User: The target is the energy transducer TonB from Erythrobacter sp. EC-HK427, possibly just one domain of it, and the binder is a nanobody.

Target: MASPLDTQSLATRIIGSYPSQAMRAGQEGTVGVQVTISTTGSVTRCVVTSSSGYPILDAAACDVMERHAVFAPARNRAGDPVEGLFSTSVTYALD

Starting design: QVQLQESGGGLVQPGGSLTLSCAASGYIFGIGAIGWFRQAPGKENEGVAAINLFDGSTTYADSVKGRFTISRDNAKDTVYLRMNSLKPEDTAIYYCASARVGLGSPSARKYWGQGTQVTVSS

This is the structural model for those sequences.
Amino acid sequence: MASPLDTQSLATRIIGSYPSQAMRAGQEGTVGVQVTISTTGSVTRCVVTSSSGYPILDAAACDVMERHAVFAPARNRAGDPVEGLFSTSVTYALD
Amino acid sequence: QVQLQESGGGLVQPGGSLTLSCAASGYIFGIGAIGWFRQAPGKENEGVAAINLFDGSTTYADSVKGRFTISRDNAKDTVYLRMNSLKPEDTAIYYCASARVGLGSPSARKYWGQGTQVTVSS
Repeated sequence: MASPLDTQSLATRIIGSYPSQAMRAGQEGTVGVQVTISTTGSVTRCVVTSSSGYPILDAAACDVMERHAVFAPARNRAGDPVEGLFSTSVTYALD
Repeated sequence: QVQLQESGGGLVQPGGSLTLSCAASGYIFGIGAIGWFRQAPGKENEGVAAINLFDGSTTYADSVKGRFTISRDNAKDTVYLRMNSLKPEDTAIYYCASARVGLGSPSARKYWGQGTQVTVSS
């Protein structure tokens, strides 16, 4: 199972991902995503599994995962790295 | 926990100026930007300006570009909205709000204060 290597760095990068136009339009919500993790731990694909209701937020969540997330790759029983999946959500809130 | 408190509103003549303050108390963790919003009677809430707390970049609604300036102090505890060339259309209650992004479900405390009234009239 792939797992995040540096959740602090990812959390910091995600904080800056709120699109300015969505913020000014008062758009908020939670984007469910599933990412594909390569054998080297990089994200090679991101799919929105649960939309926030706003395409700009949905795109921002996948963009930040693809650009900045780093994972420990999944491993088979022999210990070899294999392609893996990781599911999470990104929440955009105004308060 | 974080609280945002608006101040600086008032009555001003058209063409006048006013500066609003958004004071933050408590340590802000997970907050990427602070924005100013306004609501006039019978109208929808409108975002007017925002400042990104990481890189200092700013954005403005078209209706206020060139007239309003958002800024923050070096201590990072207060954000200002300097409003010049005020028009009657700017009359509204002004609110500041934090923009937060986090992994997983939100656990943030909601803080929408009472706002600060700006009235532009002759």

How does the nanobody sit?

Model: Its CDR3 pairs backbone to backbone with the target strand around S89 to A93, while CDR1, CDR2 and framework residues gather around target M23. Numbering is sequential along each chain. All structures and effects here are model predictions, untested by experiment.

User: What does S98→L do in the binder's CDR3?

Model: S98 hydrogen-bonds to target D95 through both backbone and side chain. The substitution is predicted to weaken binding, and no reliable pose emerges. Losing the hydroxyl may be the cause.

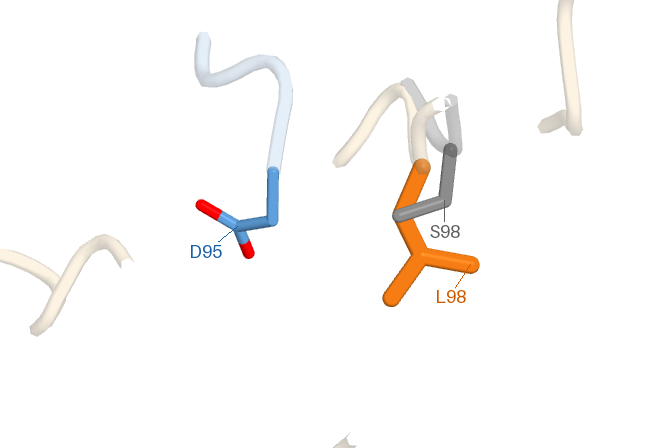
S98→L beside target D95, with the old side chain gray, the new one orange and target residues blue. These views use one predicted model apiece and draw its polar contacts as dashes; the text goes by what most predictions agree on, which may be fewer bonds.

User: What about A50→R, F54→L, L103→N and G104→S?

Model: A50 touches target M23, F54 target T12 and I15, and L103 target L10 and I14, while G104 hydrogen-bonds to the target strand. This design underperforms badly in silico. Its pose is uncertain, but polar groups may suit those hydrophobic contacts poorly.

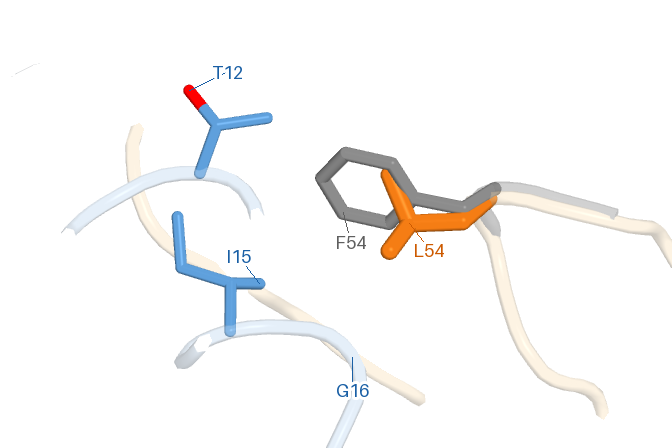
F54→L, overlaid on the earlier pose, near target T12, I15 and G16.

User: And T59→S with G104→T?

Model: T59 lies against target S20 and R24, hydrogen-bonding to the latter; G104 bonds to target S89 and T91. The pair is predicted to strengthen binding greatly, giving the best design so far. S59 keeps the old contacts and adds target Q21, and binder T58 gains a backbone bond to target S20. T104 loses the strand bonds, so a closer CDR2 fit is the likelier explanation, though neither substitution is isolated.

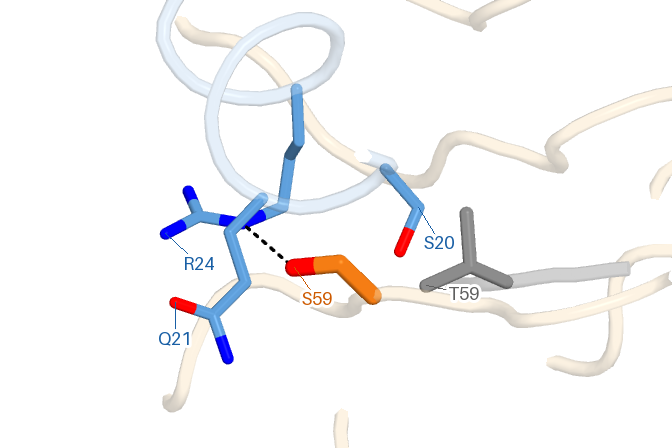
T59→S with target S20, Q21 and R24.

User: From there, what happens with A99→Y and R100→P?

Model: A99 nestles against target Y18, M23 and L94. R100 pairs with the backbone of target A93 and forms a salt bridge with D95. The complex is predicted to be strongly destabilized, with no dependable pose. Proline lacks both the charge and a backbone NH, and tyrosine may crowd alanine's space.

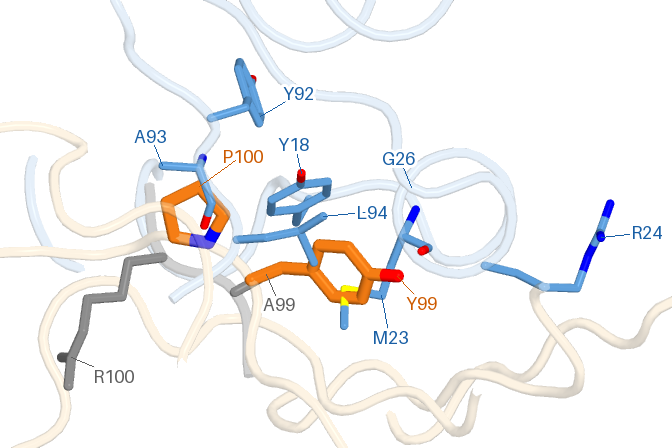
A99→Y and R100→P, overlaid on the earlier pose, near target Y18, M23, A93 and L94.

User: How about R100→Y with G102→A?

Model: Alongside R100's bonds to target A93 and D95, G102 pairs with the backbone of target T91. Predicted binding weakens sharply, and the binder cannot be placed reliably. The missing salt bridge is a plausible cause, though the two effects cannot be separated.

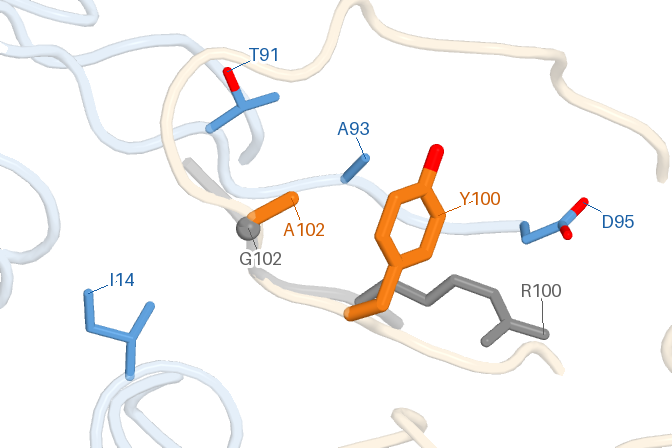
R100→Y and G102→A near target T91, A93 and D95.

User: What of I34→V, S57→D, G102→E and K110→D?

Model: I34, S57 and K110 only graze target M23, S20 and D95 respectively, and G102 bonds to target T91. The set underperforms by a wide margin in silico. D57 gains a hydrogen bond to target S20, E102 keeps the backbone pairing, and D110 loses contact. The added negative charge may be unwelcome near target D95 and E28.

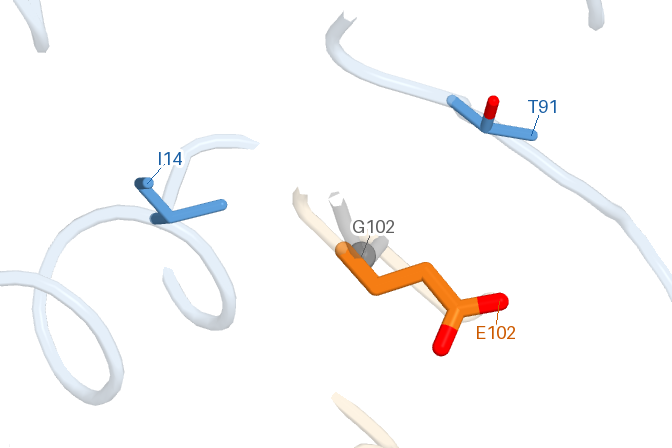
G102→E with target I14 and T91.

User: What do A97→L and S98→M do?

Model: A97 brushes target M23, and S98 hydrogen-bonds to target D95. Together the substitutions are predicted to destabilize the complex. Both new residues rest against that aspartate and the backbone pairing survives, but the other hydrogen bond is gone. As with leucine at 98, a greasy side chain seems a poor replacement for the hydroxyl.

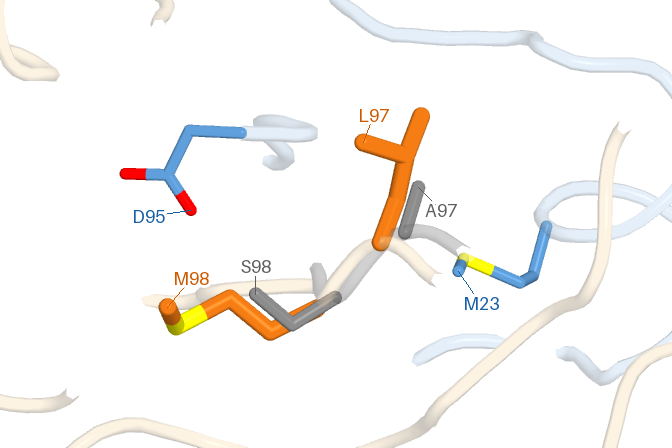
A97→L and S98→M with target M23 and D95.

User: And G102→W alone?

Model: G102 meets target T91 through its backbone only. Tryptophan outperforms it in silico and joins the best design so far. It keeps the pairing and lies across target T91 and A93, while binder T104 gains backbone bonds to target T88 and S89. The broad ring probably covers strand surface that glycine leaves bare.

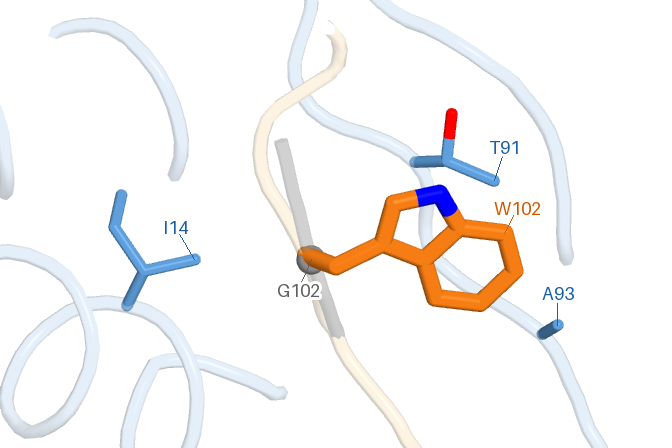
G102→W with target I14, T91 and A93.

User: What about I28→T, G32→S, T104→G and Y111→H?

Model: I28 has no lasting target contact, G32 and Y111 skim target I15 and M1 respectively, and T104 bonds to target T88 and S89. Binding is predicted to strengthen, so all four carry forward in the best design so far. S32 hydrogen-bonds to the backbone of target I15 and Y18, G104 bonds to target S89 and T91, and binder K110 gains a salt bridge with target E28. T28 and H111 make little or no contact. The new polar links may explain the gain, but no one substitution can be credited.

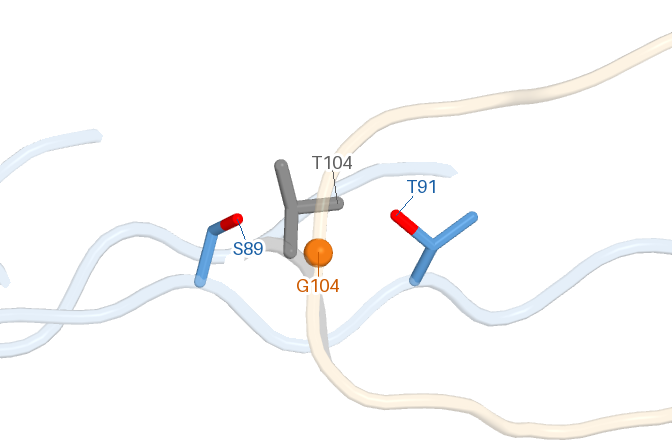
T104→G with target S89 and T91.

User: How do S59→Y and S105→D fare?

Model: S59 fits against target S20, Q21 and R24, while S105 hardly reaches the target strand. A large loss of binding is predicted. Y59 touches only target R24, without the hydrogen bond, and D105 stays peripheral. Binder S32 and F37 also lose contacts, suggesting that the bulky ring displaces the binder.

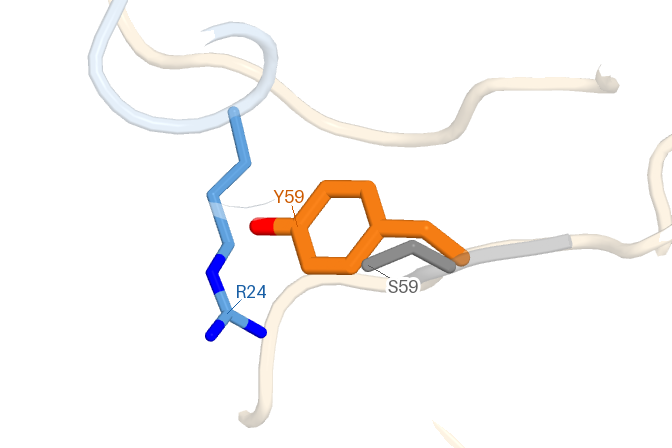
S59→Y near target R24, with the old binder overlaid on the new pose.

User: And A50→S, S59→H, A99→F and R100→W?

Model: A50 and A99 flank target M23, S59 bonds to target R24, and R100 to target A93 and D95. In silico, this design underperforms severely. S50 makes little contact, H59 touches only target S20, and W100 forfeits the salt bridge. F99 adds target L94, but binder F37 loses target M23, perhaps through crowding.

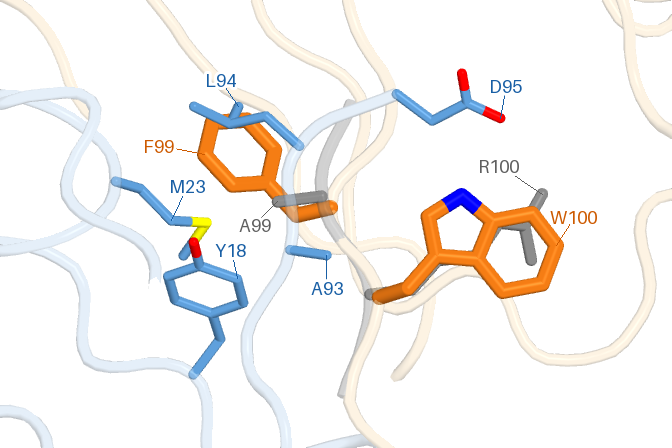
A99→F and R100→W with target Y18, M23, A93, L94 and D95.

User: What do G30→H and A97→Q change?

Model: G30 lightly touches target I15, and A97 target M23 and L94. Predicted binding is essentially unchanged, and neither substitution is kept. H30 rests on target I15, while Q97 meets target L94 and bonds to the backbone of D95. Binder W112 loses target L94, so gains and losses may cancel.

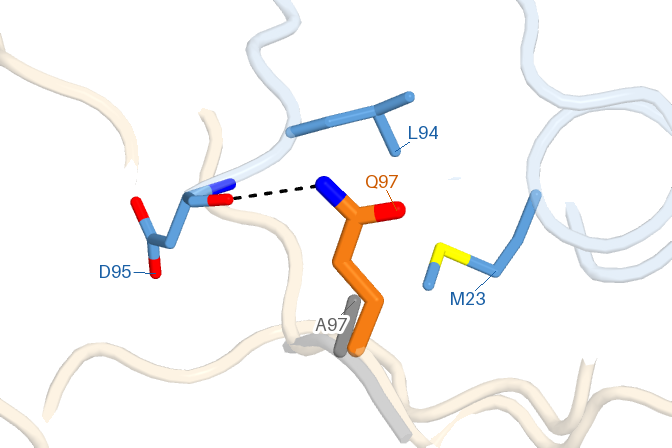
A97→Q with target M23, L94 and D95.

User: What about A50→R, S98→W, L103→M and G104→L?

Model: A50 contacts target M23 and R24, L103 target L10 and I14, and S98 and G104 bond to target D95 and S89 respectively. Marked destabilization of the complex is predicted, without a trustworthy pose. Three small residues become bulky, and R50 could repel target R24, but the cause is uncertain.

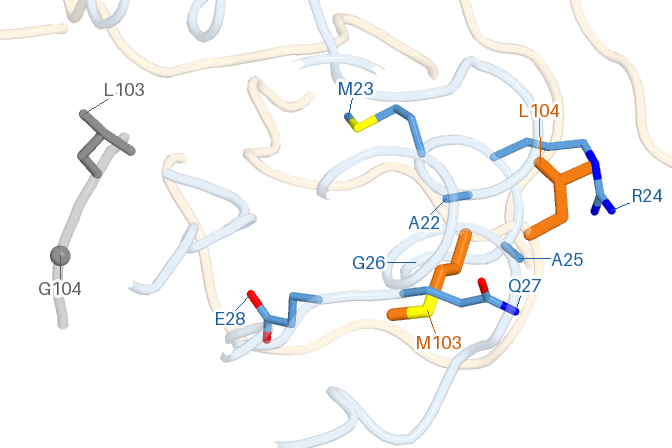
L103→M and G104→L, overlaid on the earlier pose, with target A22 through E28.

User: And S59→T, A99→M, R100→K and W102→Y?

Model: S59 bonds to target R24, A99 touches target Y18 and M23, R100 pairs with target D95, and W102 covers target T91 and A93. These are predicted to weaken binding substantially. K100 keeps the salt bridge, but T59 loses target Q21 and the R24 bond, and Y102 loses A93. M99 reaches target L94 while binder F37 loses M23, as with phenylalanine at 99. Retaining the charge appears insufficient when the surrounding fit changes.

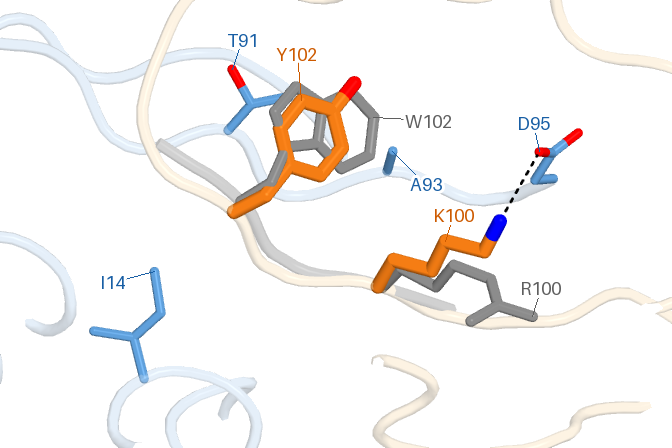
R100→K and W102→Y with target T91, A93 and D95.

User: What does L103→P do?

Model: L103 leans on target L10 and I14. Proline performs about equally in silico and is not adopted. It keeps both contacts and adds target A11, so a compact nonpolar ring seems enough here.

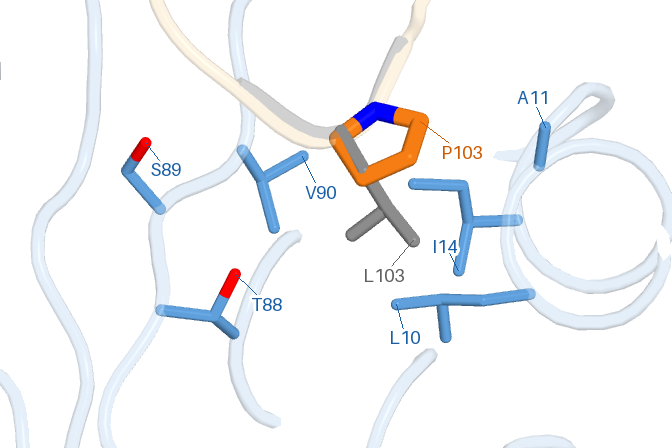
L103→P with target L10, A11 and I14.

User: How about T58→S with V101→S?

Model: T58's backbone bonds to target S20, and V101 sits among target I14, Y18 and Y92. The design underperforms in silico. S58 loses its bond; S101 hydrogen-bonds to the backbone of target I14 and I15 but gives up Y18. That hydrophobic pocket probably prefers valine, though the CDR2 loss may also matter.

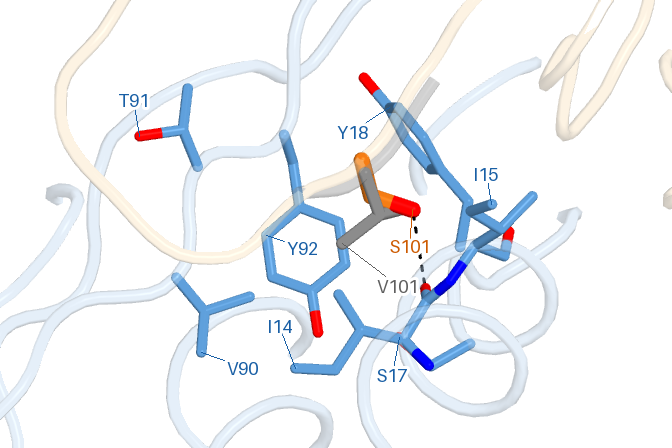
V101→S with target I14, I15, Y18 and Y92.

User: And I34→V on its own?

Model: I34 only grazes target M23. No real change in binding is predicted, so isoleucine stays. Valine is just as peripheral, which suggests the acidic substitutions drove the loss when it appeared alongside them.

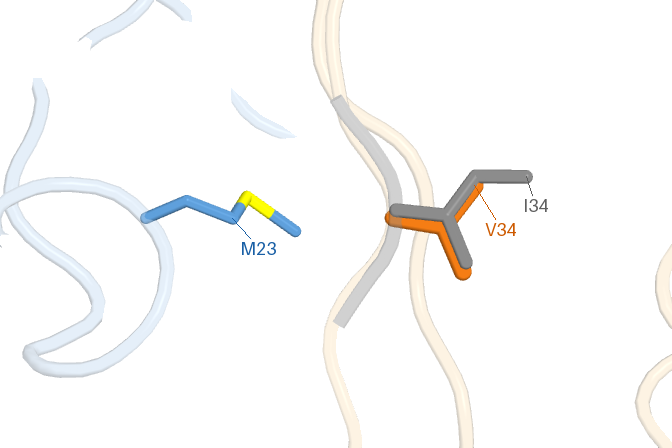
I34→V beside target M23.

User: What of F29→Y, I34→T, N52→Y and L103→R?

Model: F29 touches target I15, I34 skims target M23, N52 bonds to the backbone of target G16 and Y18, and L103 contacts target L10 and I14. The set is predicted to destabilize the complex considerably. Y29 and T34 lose contact, Y52 shifts toward target S20 and M23, and R103 trades target L10 for a hydrogen bond to T88. The lost hydrophobic contacts may outweigh the new bonds.

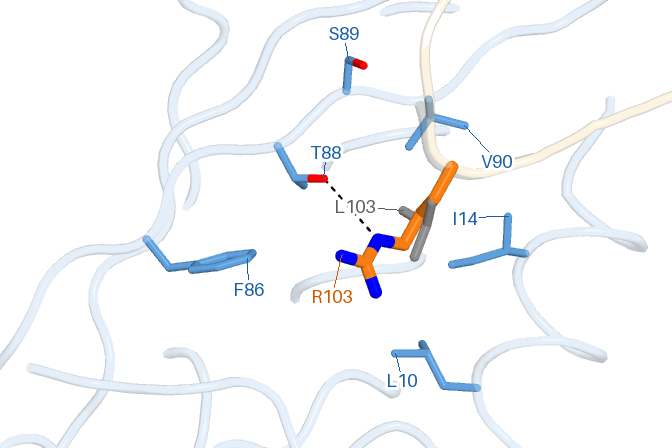
L103→R with target L10, I14 and T88.

User: Which design is best overall, and what does this target want?

Model: The best carries I28→T, G32→S, T59→S, G102→W and Y111→H, with glycine restored at 104. It far outperforms the starting design in silico, and its interface is predicted with confidence.

Final design: QVQLQESGGGLVQPGGSLTLSCAASGYTFGISAIGWFRQAPGKENEGVAAINLFDGSTSYADSVKGRFTISRDNAKDTVYLRMNSLKPEDTAIYYCASARVWLGSPSARKHWGQGTQVTVSS

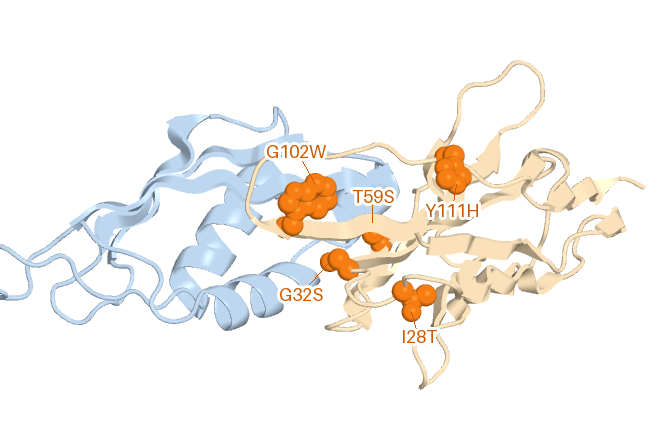
The final complex, with the target pale blue, the binder pale orange and side chains that differ from the start as orange spheres.

The predictions favor a CDR3 paired along the target strand, with tryptophan at 102 over target T91 and A93, and S98 and R100 engaging target D95. They favor nonpolar side chains at 101 and 103, facing the target's L10, I14, Y18 and Y92. Around target S20 to R24, they favor small residues: alanine at 50 and 99, and serine at 59. Binder S32 and N52 add hydrogen bonds to the target backbone.

They disfavor bulk at 50, 59 and 99, greasy replacements for S98, polar residues at 101 and 103, and added negative charge. The evidence is firmest for S98 and W102, since most other preferences come from substitutions made together.